The target is the CARD domain of rabbit (Oryctolagus cuniculus) nucleotide-binding oligomerization domain-containing protein 2.

Target sequence: MCSQEAFQAQRSQLVGLLVSGSLEGFESILDLLLSWEVLSWEDYEGLRLVGQPLSHLARRLLDTVWNKGTWGCQKLIAAVQE

Starting nanobody binder, numbered sequentially: QLQLQESGPGLVKPSETLSLTCTVSGGSVISRGSKLGWIRQPPGKGLEWIGHISDSGTTKYNPSLENRVTISVDTSKNQFSLKLSSVTAADTAVYYCAREDSIDSSGGRRYRSYRGQGTLVTVSS

Predicted complex (target, then binder):
């Protein structure tokens, strides 16, 4: 159930989970995805830019991960559901 | 196997150019799908990406630094370098050279990172 299609079907739910947490929780998810080799350096730094609402960053994270493929989608779902 | 080691002066005067070299051992300095980069950590702060250069020679720099940064590769010496011009005390940091390989797998793309031990550069005013 962790295909890119299934990931897109869960988009609204995943945004909700990401924005319901704290900024610190969001940044911890970014740290996990970097250490799990899902995010590149450029991805990681781009998602830590100041001045953007968490809902915007969450959507950017989902788009970034979706473009990486099935492994990245599975890792993000795992990281959110910890 | 693959290892990165920073070298360069630990003390730089304000307004001068900070110049660091990273020597790569255990493999070629650059290969297909790789990026070579520099990261720094000012005292008491988080890591800050400086920029990188790709295997095609395309550079991308942190916008806050881009007018002062040059990253280049010397394949004959198996090294790559950072030059940061017009330094101030704000540029005092531990500087790390780094490499990121893009790895294709059945589940998509992954990014393997390698990083040097870091070298402290102090800009004294």
């Amino acid at each position: 159930m962790c295909s890119q299609e299934a990931f897109q079907a869960q988009r609204s739910q995943l945004v909700g989970l990401l924005v319901s947490g704290s900024l610190e929780g969001f940044e911890s998810i970014l740290d996990l995805l970097l250490s799990w080799e899902v995010l590149s350096w450029e991805d990681y730094e781009g998602l830590r830019l100041v001045g953007q609402p968490l809902s915007h960053l969450a959507r950017r994270l989902l788009d970034t991960v979706w473009n990486k493929g099935t492994w990245g989608c599975q890792k993000l779902i795992a990281a959110v559901q910890e | 196997q693959l290892q990165l080691q920073e070298s360069g002066p630990g003390l730089v005067k304000p307004s001068e150019t900070l110049s660091l070299t990273c020597t790569v051992s255990g493999g070629s300095v650059i290969s297909r799908g790789s990026k070579l980069g520099w990261i720094r950590q000012p005292p008491g702060k988080g890591l800050e990406w400086i920029g990188h250069i790709s295997d095609s020679g395309t550079t991308k720099y942190n916008p806050s630094l881009e007018n002062r940064v040059t990253i280049s590769v010397d394949t004959s010496k198996n090294q790559f370098s950072l030059k940061l011009s017009s330094v101030t005390a704000a540029d005092t940091a531990v500087y790390y050279c780094a490499r990121e390989d893009s790895i294709d797998s059945s589940g998509g793309r992954r990014y393997r990172s390698y990083r040097g031990q870091g070298t402290l550069v102090t800009v004294s005013s």

None of these binders was made or assayed, so all structures and binding effects are predictions.

The first candidate carries Glu100Tyr in CDR3, where the glutamate rests against target Ser40 and Trp41 and hydrogen-bonds to the latter's backbone. Following this mutation, predicted binding is greatly reduced relative to the starting design, which remains the parent sequence. No reliable pose emerges. The bulky ring may be unable to reproduce the glutamate's polar fit.

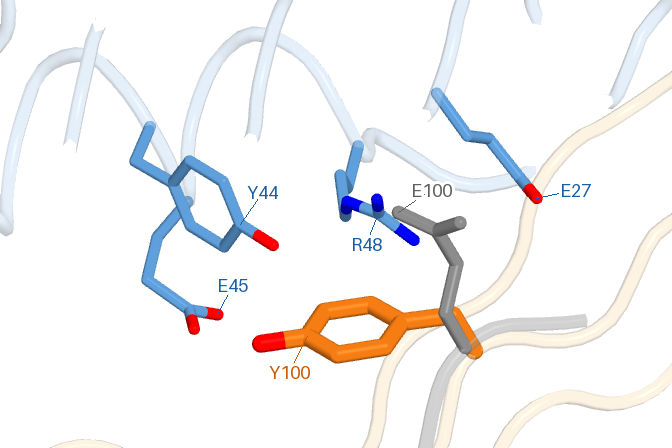
Glu100Tyr (old side chain gray, new orange) with target Glu27, Tyr44, Glu45 and Arg48 (blue), the old binder overlaid on the new pose. These views use one predicted model apiece and draw its polar contacts as dashes; only those that persist from model to model count as bonds in the text.

Lys60His+Arg99Trp+Glu100Val alters the same glutamate along with CDR2 Lys60, which forms a salt bridge with target Glu42, and CDR3 Arg99, which grazes target Trp41. With these mutations installed, the binder is expected to prove far inferior. Its placement is uncertain. Lost polar contacts may be responsible, but no single mutation can be blamed.

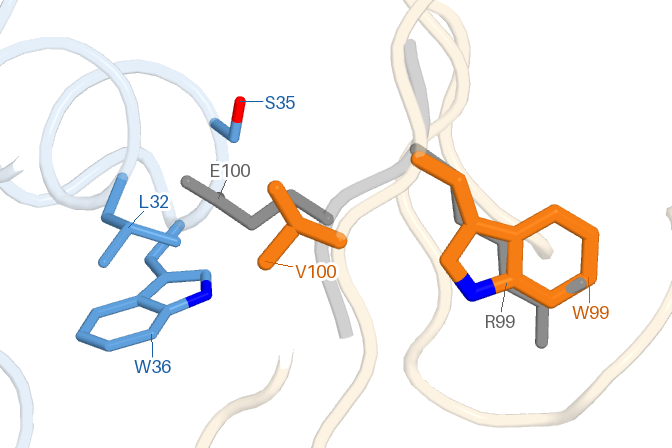
Glu100Val and Arg99Trp with target Leu32, Ser35 and Trp36, the old binder overlaid on the new pose.

Arg109Trp modifies a CDR3 residue whose backbone hydrogen-bonds to that of target Lys68. Predicted affinity holds about steady. The tryptophan keeps the bond and leans on target Lys68, while binder Arg110 loses its salt bridge to target Glu37. Gain and loss may cancel, and the mutation is not retained.

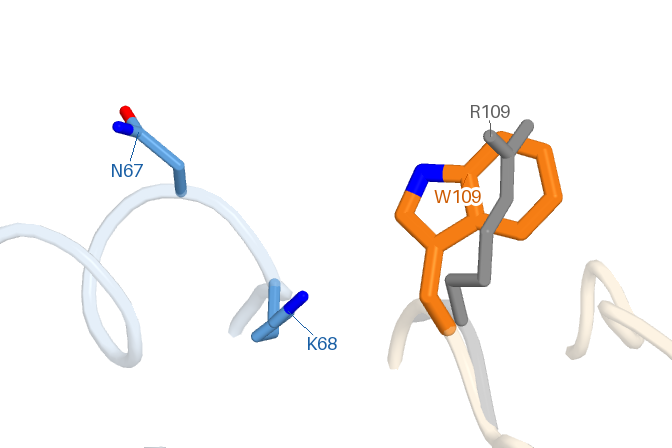
Arg109Trp with target Asn67 and Lys68.

In Gly108Thr+Arg112Lys+Ser113Met, the original CDR3 glycine skims target Lys68 and Gly69, the arginine forms a salt bridge with target Glu37, and the serine hydrogen-bonds to target Trp41. Against the parent sequence, computed binding is much weaker. Without a dependable pose, the loss cannot be traced to particular contacts.

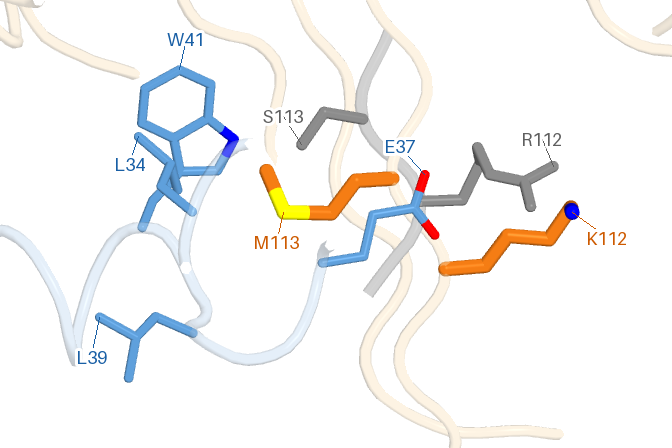
Ser113Met and Arg112Lys with target Leu34, Glu37, Leu39 and Trp41.

Gly107Glu adds a side chain where the CDR3 backbone pairs with the backbone of target Thr70 and Trp71. Our model suggests that it enhances recognition of the target, and this candidate becomes the parent sequence. The glutamate makes the same hydrogen bonds, so the contacts do not explain the gain.

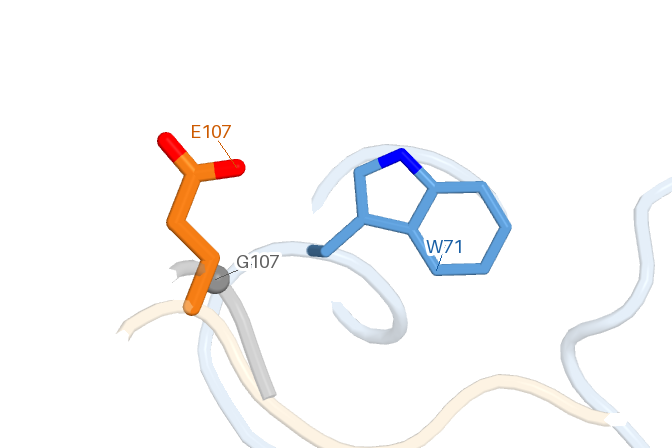
Gly107Glu with target Trp71.

Asp104Tyr+Arg109Gln+Ser113His also lies in CDR3. Binder Asp104 has no stable target contact, Arg109 pairs with the backbone of target Lys68, and binder Ser113 hydrogen-bonds to target Trp41. Following these mutations, predicted binding is enhanced, and all three are carried forward. The tyrosine stays free, the glutamine keeps the backbone bond, and the histidine settles against target Leu34 and Trp41. Its ring may cover this hydrophobic patch better than serine, although the candidate does not isolate that effect.

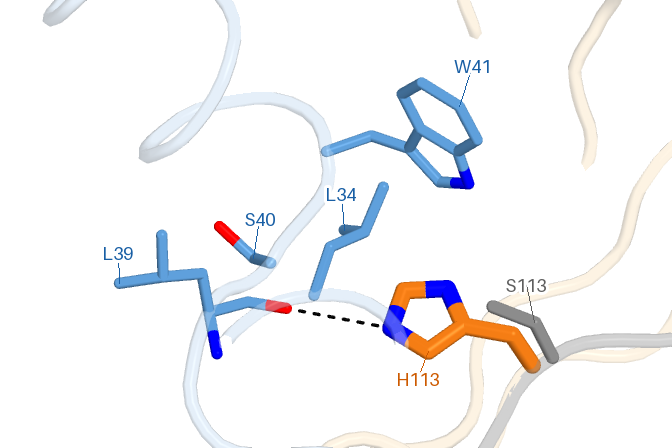
Ser113His with target Leu34, Leu39, Ser40 and Trp41.

Gly108Arg replaces the CDR3 glycine that lightly contacts target Lys68 and Gly69. With it installed, the binder is predicted to be markedly inferior. The arginine lies against target Trp71, but binder Glu107 loses its backbone bond to target Thr70. Glycine probably permits a loop shape that a long side chain disturbs.

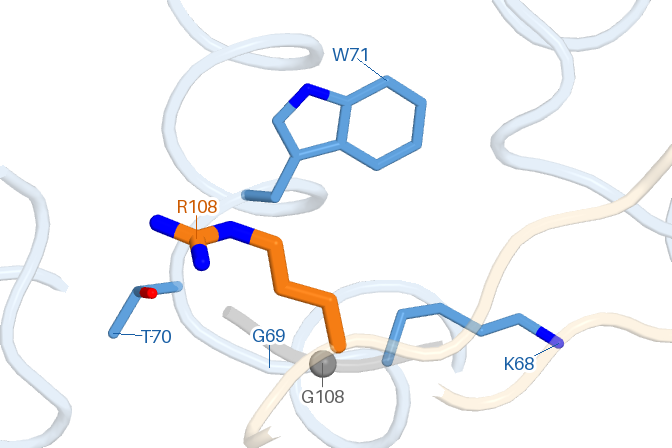
Gly108Arg with target Lys68, Gly69, Thr70 and Trp71.

Through Arg32Ser+Ser56Asp+Glu107Gly, the binder is modified at CDR1 and CDR2 positions without lasting target contacts, and at the residue paired with target Thr70 and Trp71. Modelled affinity stays roughly level, and the parent sequence stands. The backbone pairing survives, while packing around target Trp41 passes from binder Ile39 and Trp49 to binder His52, Ala98 and Glu100, possibly an even exchange.

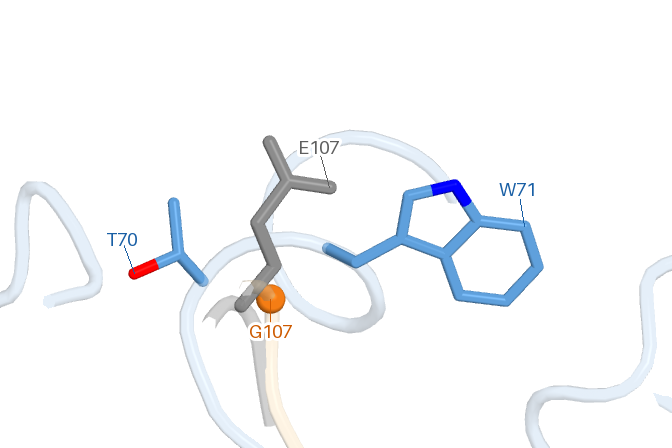
Glu107Gly with target Thr70 and Trp71.

Arg110Trp changes a CDR3 arginine that touches target Trp71 and forms a salt bridge with target Glu37. Compared with the parent sequence, predicted binding is far weaker. The tryptophan touches both residues but cannot pair charges, and binder Arg112 stops packing against target Glu37. Weaker engagement of this glutamate likely contributes, though Arg109Trp lost the same bridge without evident cost.

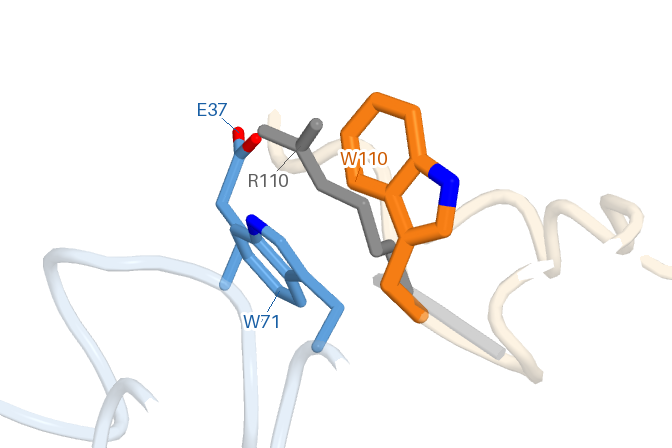
Arg110Trp with target Glu37 and Trp71.

Glu107Trp replaces a glutamate that engages target Thr70 and Trp71 through its backbone. Our model suggests that the mutation hinders recognition. The tryptophan preserves those bonds and adds packing against target Thr70, Trp71 and Gln74. These contacts do not account for the decline, although so large a ring may strain the loop.

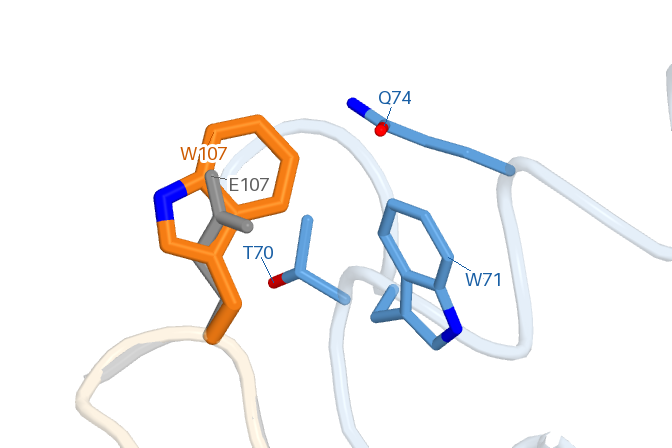
Glu107Trp with target Thr70, Trp71 and Gln74.

Glu107Leu puts an aliphatic side chain at the same backbone-paired position. Following the mutation, computed binding is essentially unaltered, and glutamate is retained. The leucine keeps the hydrogen bonds and rests on target Thr70, suggesting that extra nonpolar contact here adds little.

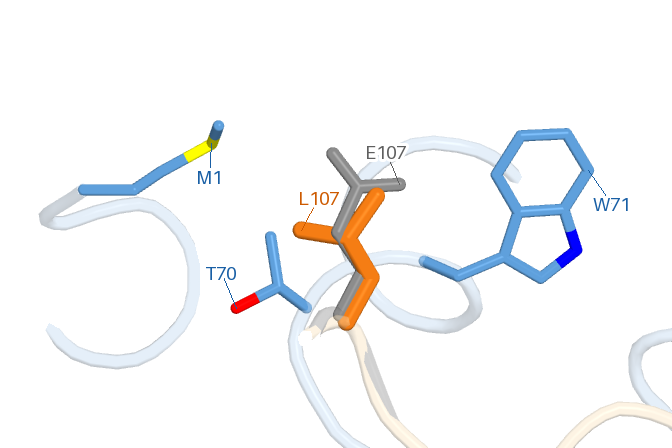
Glu107Leu with target Met1, Thr70 and Trp71.

Glu107Asp shortens the acidic residue paired with target Thr70 and Trp71. With it installed, the binder is expected to be about equivalent, leaving the parent sequence unchanged. The backbone bonds persist, presumably because they do not depend on side-chain reach.

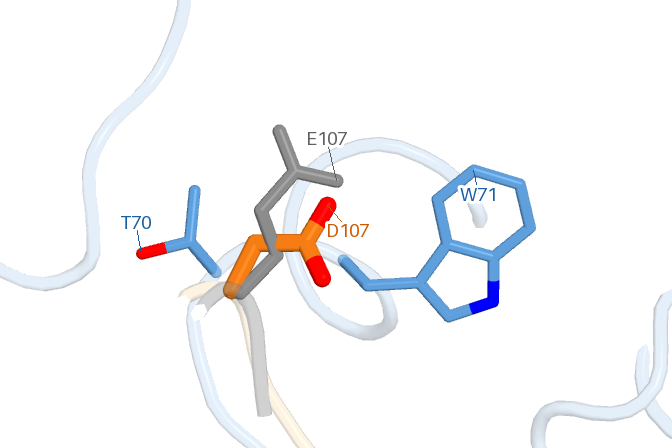
Glu107Asp with target Thr70 and Trp71.

His113Asn modifies the binder where its CDR3 histidine covers target Leu34 and Trp41. Predicted affinity falls sharply. The asparagine loses that packing and bonds through its backbone to target Glu37, against which binder Arg110 and Arg112 no longer pack. The histidine ring appears both to fit the hydrophobic patch and to help position its neighbours.

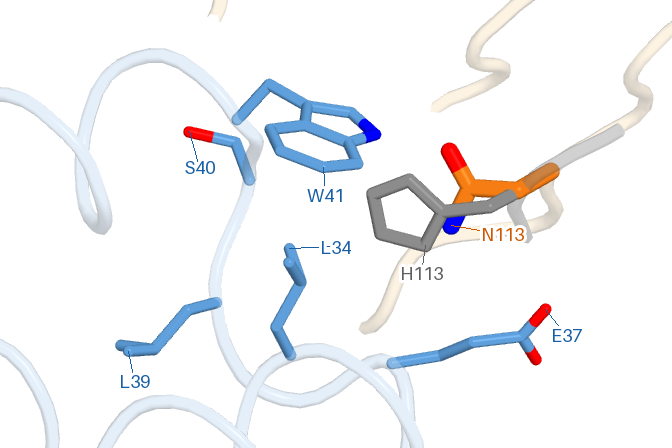
His113Asn with target Leu34, Glu37, Leu39, Ser40 and Trp41.

Glu107Gly alone restores the starting residue opposite target Thr70 and Trp71. Against the parent sequence, modelled binding is about equivalent, and glutamate stays. The backbone bonds remain, and binder Gln109 gains packing against target Lys68. The earlier advantage of glutamate may therefore depend on the surrounding sequence.

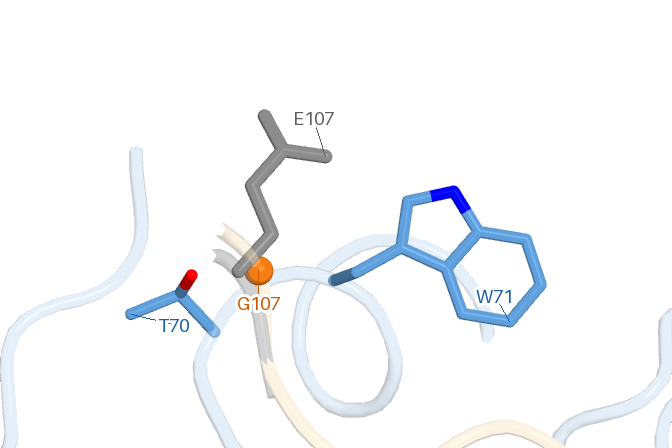
Glu107Gly with target Thr70 and Trp71.

Gly33Asn affects a CDR1 residue with no persistent target contact. Our model suggests that it slightly enhances recognition, and it joins the parent sequence. The asparagine likewise makes no stable contact, but binder framework Trp49 now meets target Glu42, so any benefit is probably indirect.

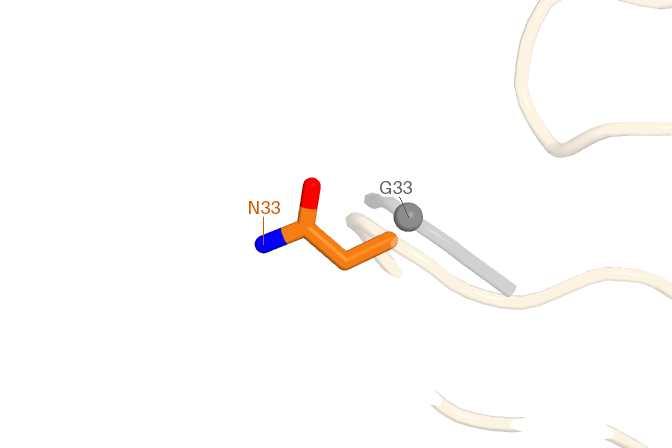
Gly33Asn, with no target residue near enough to be drawn.

Ser28Pro+Thr58Ser+His113Arg changes CDR1 and CDR2 residues that lack steady target contacts, plus the histidine, which covers target Leu34 and Trp41 and now bonds to the backbone of target Leu39. Following these mutations, predicted binding is greatly reduced. The arginine keeps those contacts and also reaches target Glu37, where binder Arg110 loses its salt bridge and binder Arg112 its packing. Competition for the glutamate is plausible, although the other mutations may contribute.

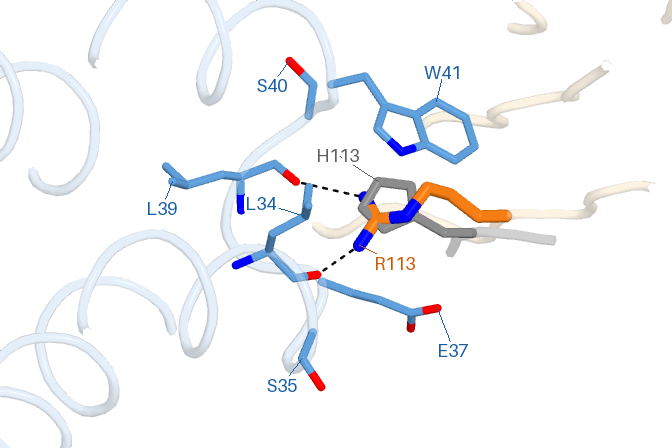
His113Arg with target Leu34, Ser35, Glu37, Leu39, Ser40 and Trp41.

Thr58Ser+Ser106Asp+His113Asn removes the same histidine from target Leu34, Leu39 and Trp41, and alters CDR2 and CDR3 residues with no stable target partner. With these mutations installed, the binder is predicted to be inferior. The asparagine hydrogen-bonds to target Glu37, where binder Arg110 loses its salt bridge and binder Arg112 its packing. The resemblance to His113Asn alone points to that mutation as the likely cause.

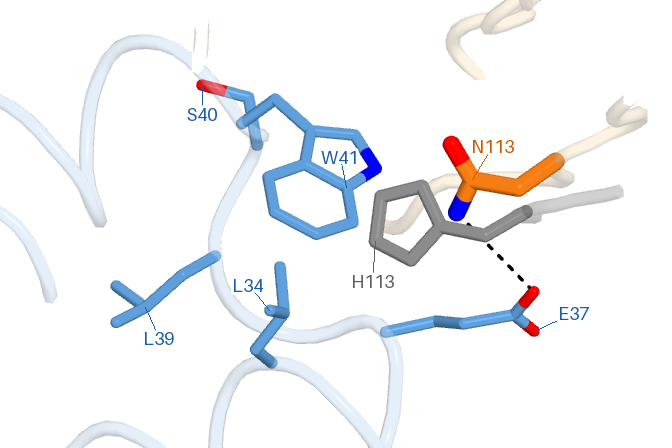
His113Asn with target Leu34, Glu37, Leu39, Ser40 and Trp41.

The best design overall carries Gly33Asn+Asp104Tyr+Gly107Glu+Arg109Gln+Ser113His. It is predicted to bind far better than the starting design, and its interface is modelled with moderate confidence.

Final sequence: QLQLQESGPGLVKPSETLSLTCTVSGGSVISRNSKLGWIRQPPGKGLEWIGHISDSGTTKYNPSLENRVTISVDTSKNQFSLKLSSVTAADTAVYYCAREDSIYSSEGQRYRHYRGQGTLVTVSS

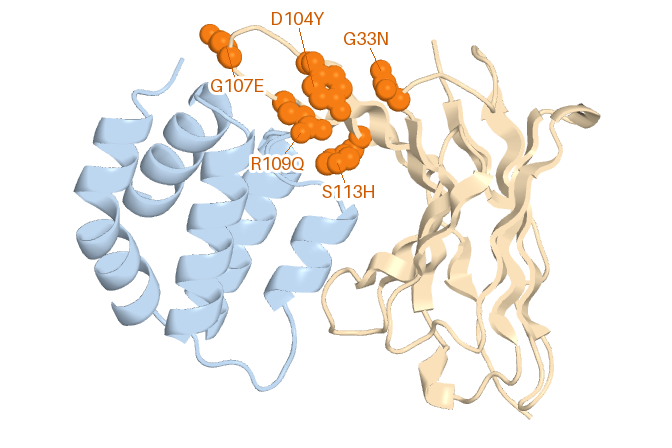
The final complex, with the target pale blue, the binder pale orange and side chains that differ from the start as orange spheres.

The predictions favor a CDR3 that pairs backbone to backbone with the target: binder position 107 with target Thr70 and Trp71, position 109 with target Lys68, and Tyr111 with target Glu37. That tyrosine, never varied, also lies across target Val38, Leu39, Ser40 and Lys68. Binder position 109 tolerates arginine, glutamine or tryptophan. At binder position 107, glutamate helps in the starting sequence, but aspartate, leucine and glycine match it in a later one.

The predictions are stricter elsewhere. They favor binder Gly108 within the loop, positively charged Arg110 and Arg112 around target Glu37, and the compact ring of binder His113 on target Leu34 and Trp41. They also support keeping binder Glu100 bonded to the backbone of target Trp41. Binder Lys60 complements target Glu42, and framework Ile39, Leu47 and Trp49 give target Trp41 a hydrophobic surface, though none of these was varied alone. The changes to avoid in the binder are tyrosine at 100, tryptophan at 107 or 110, a long side chain at 108, and asparagine or arginine at 113, which appear to disturb the arginines around target Glu37.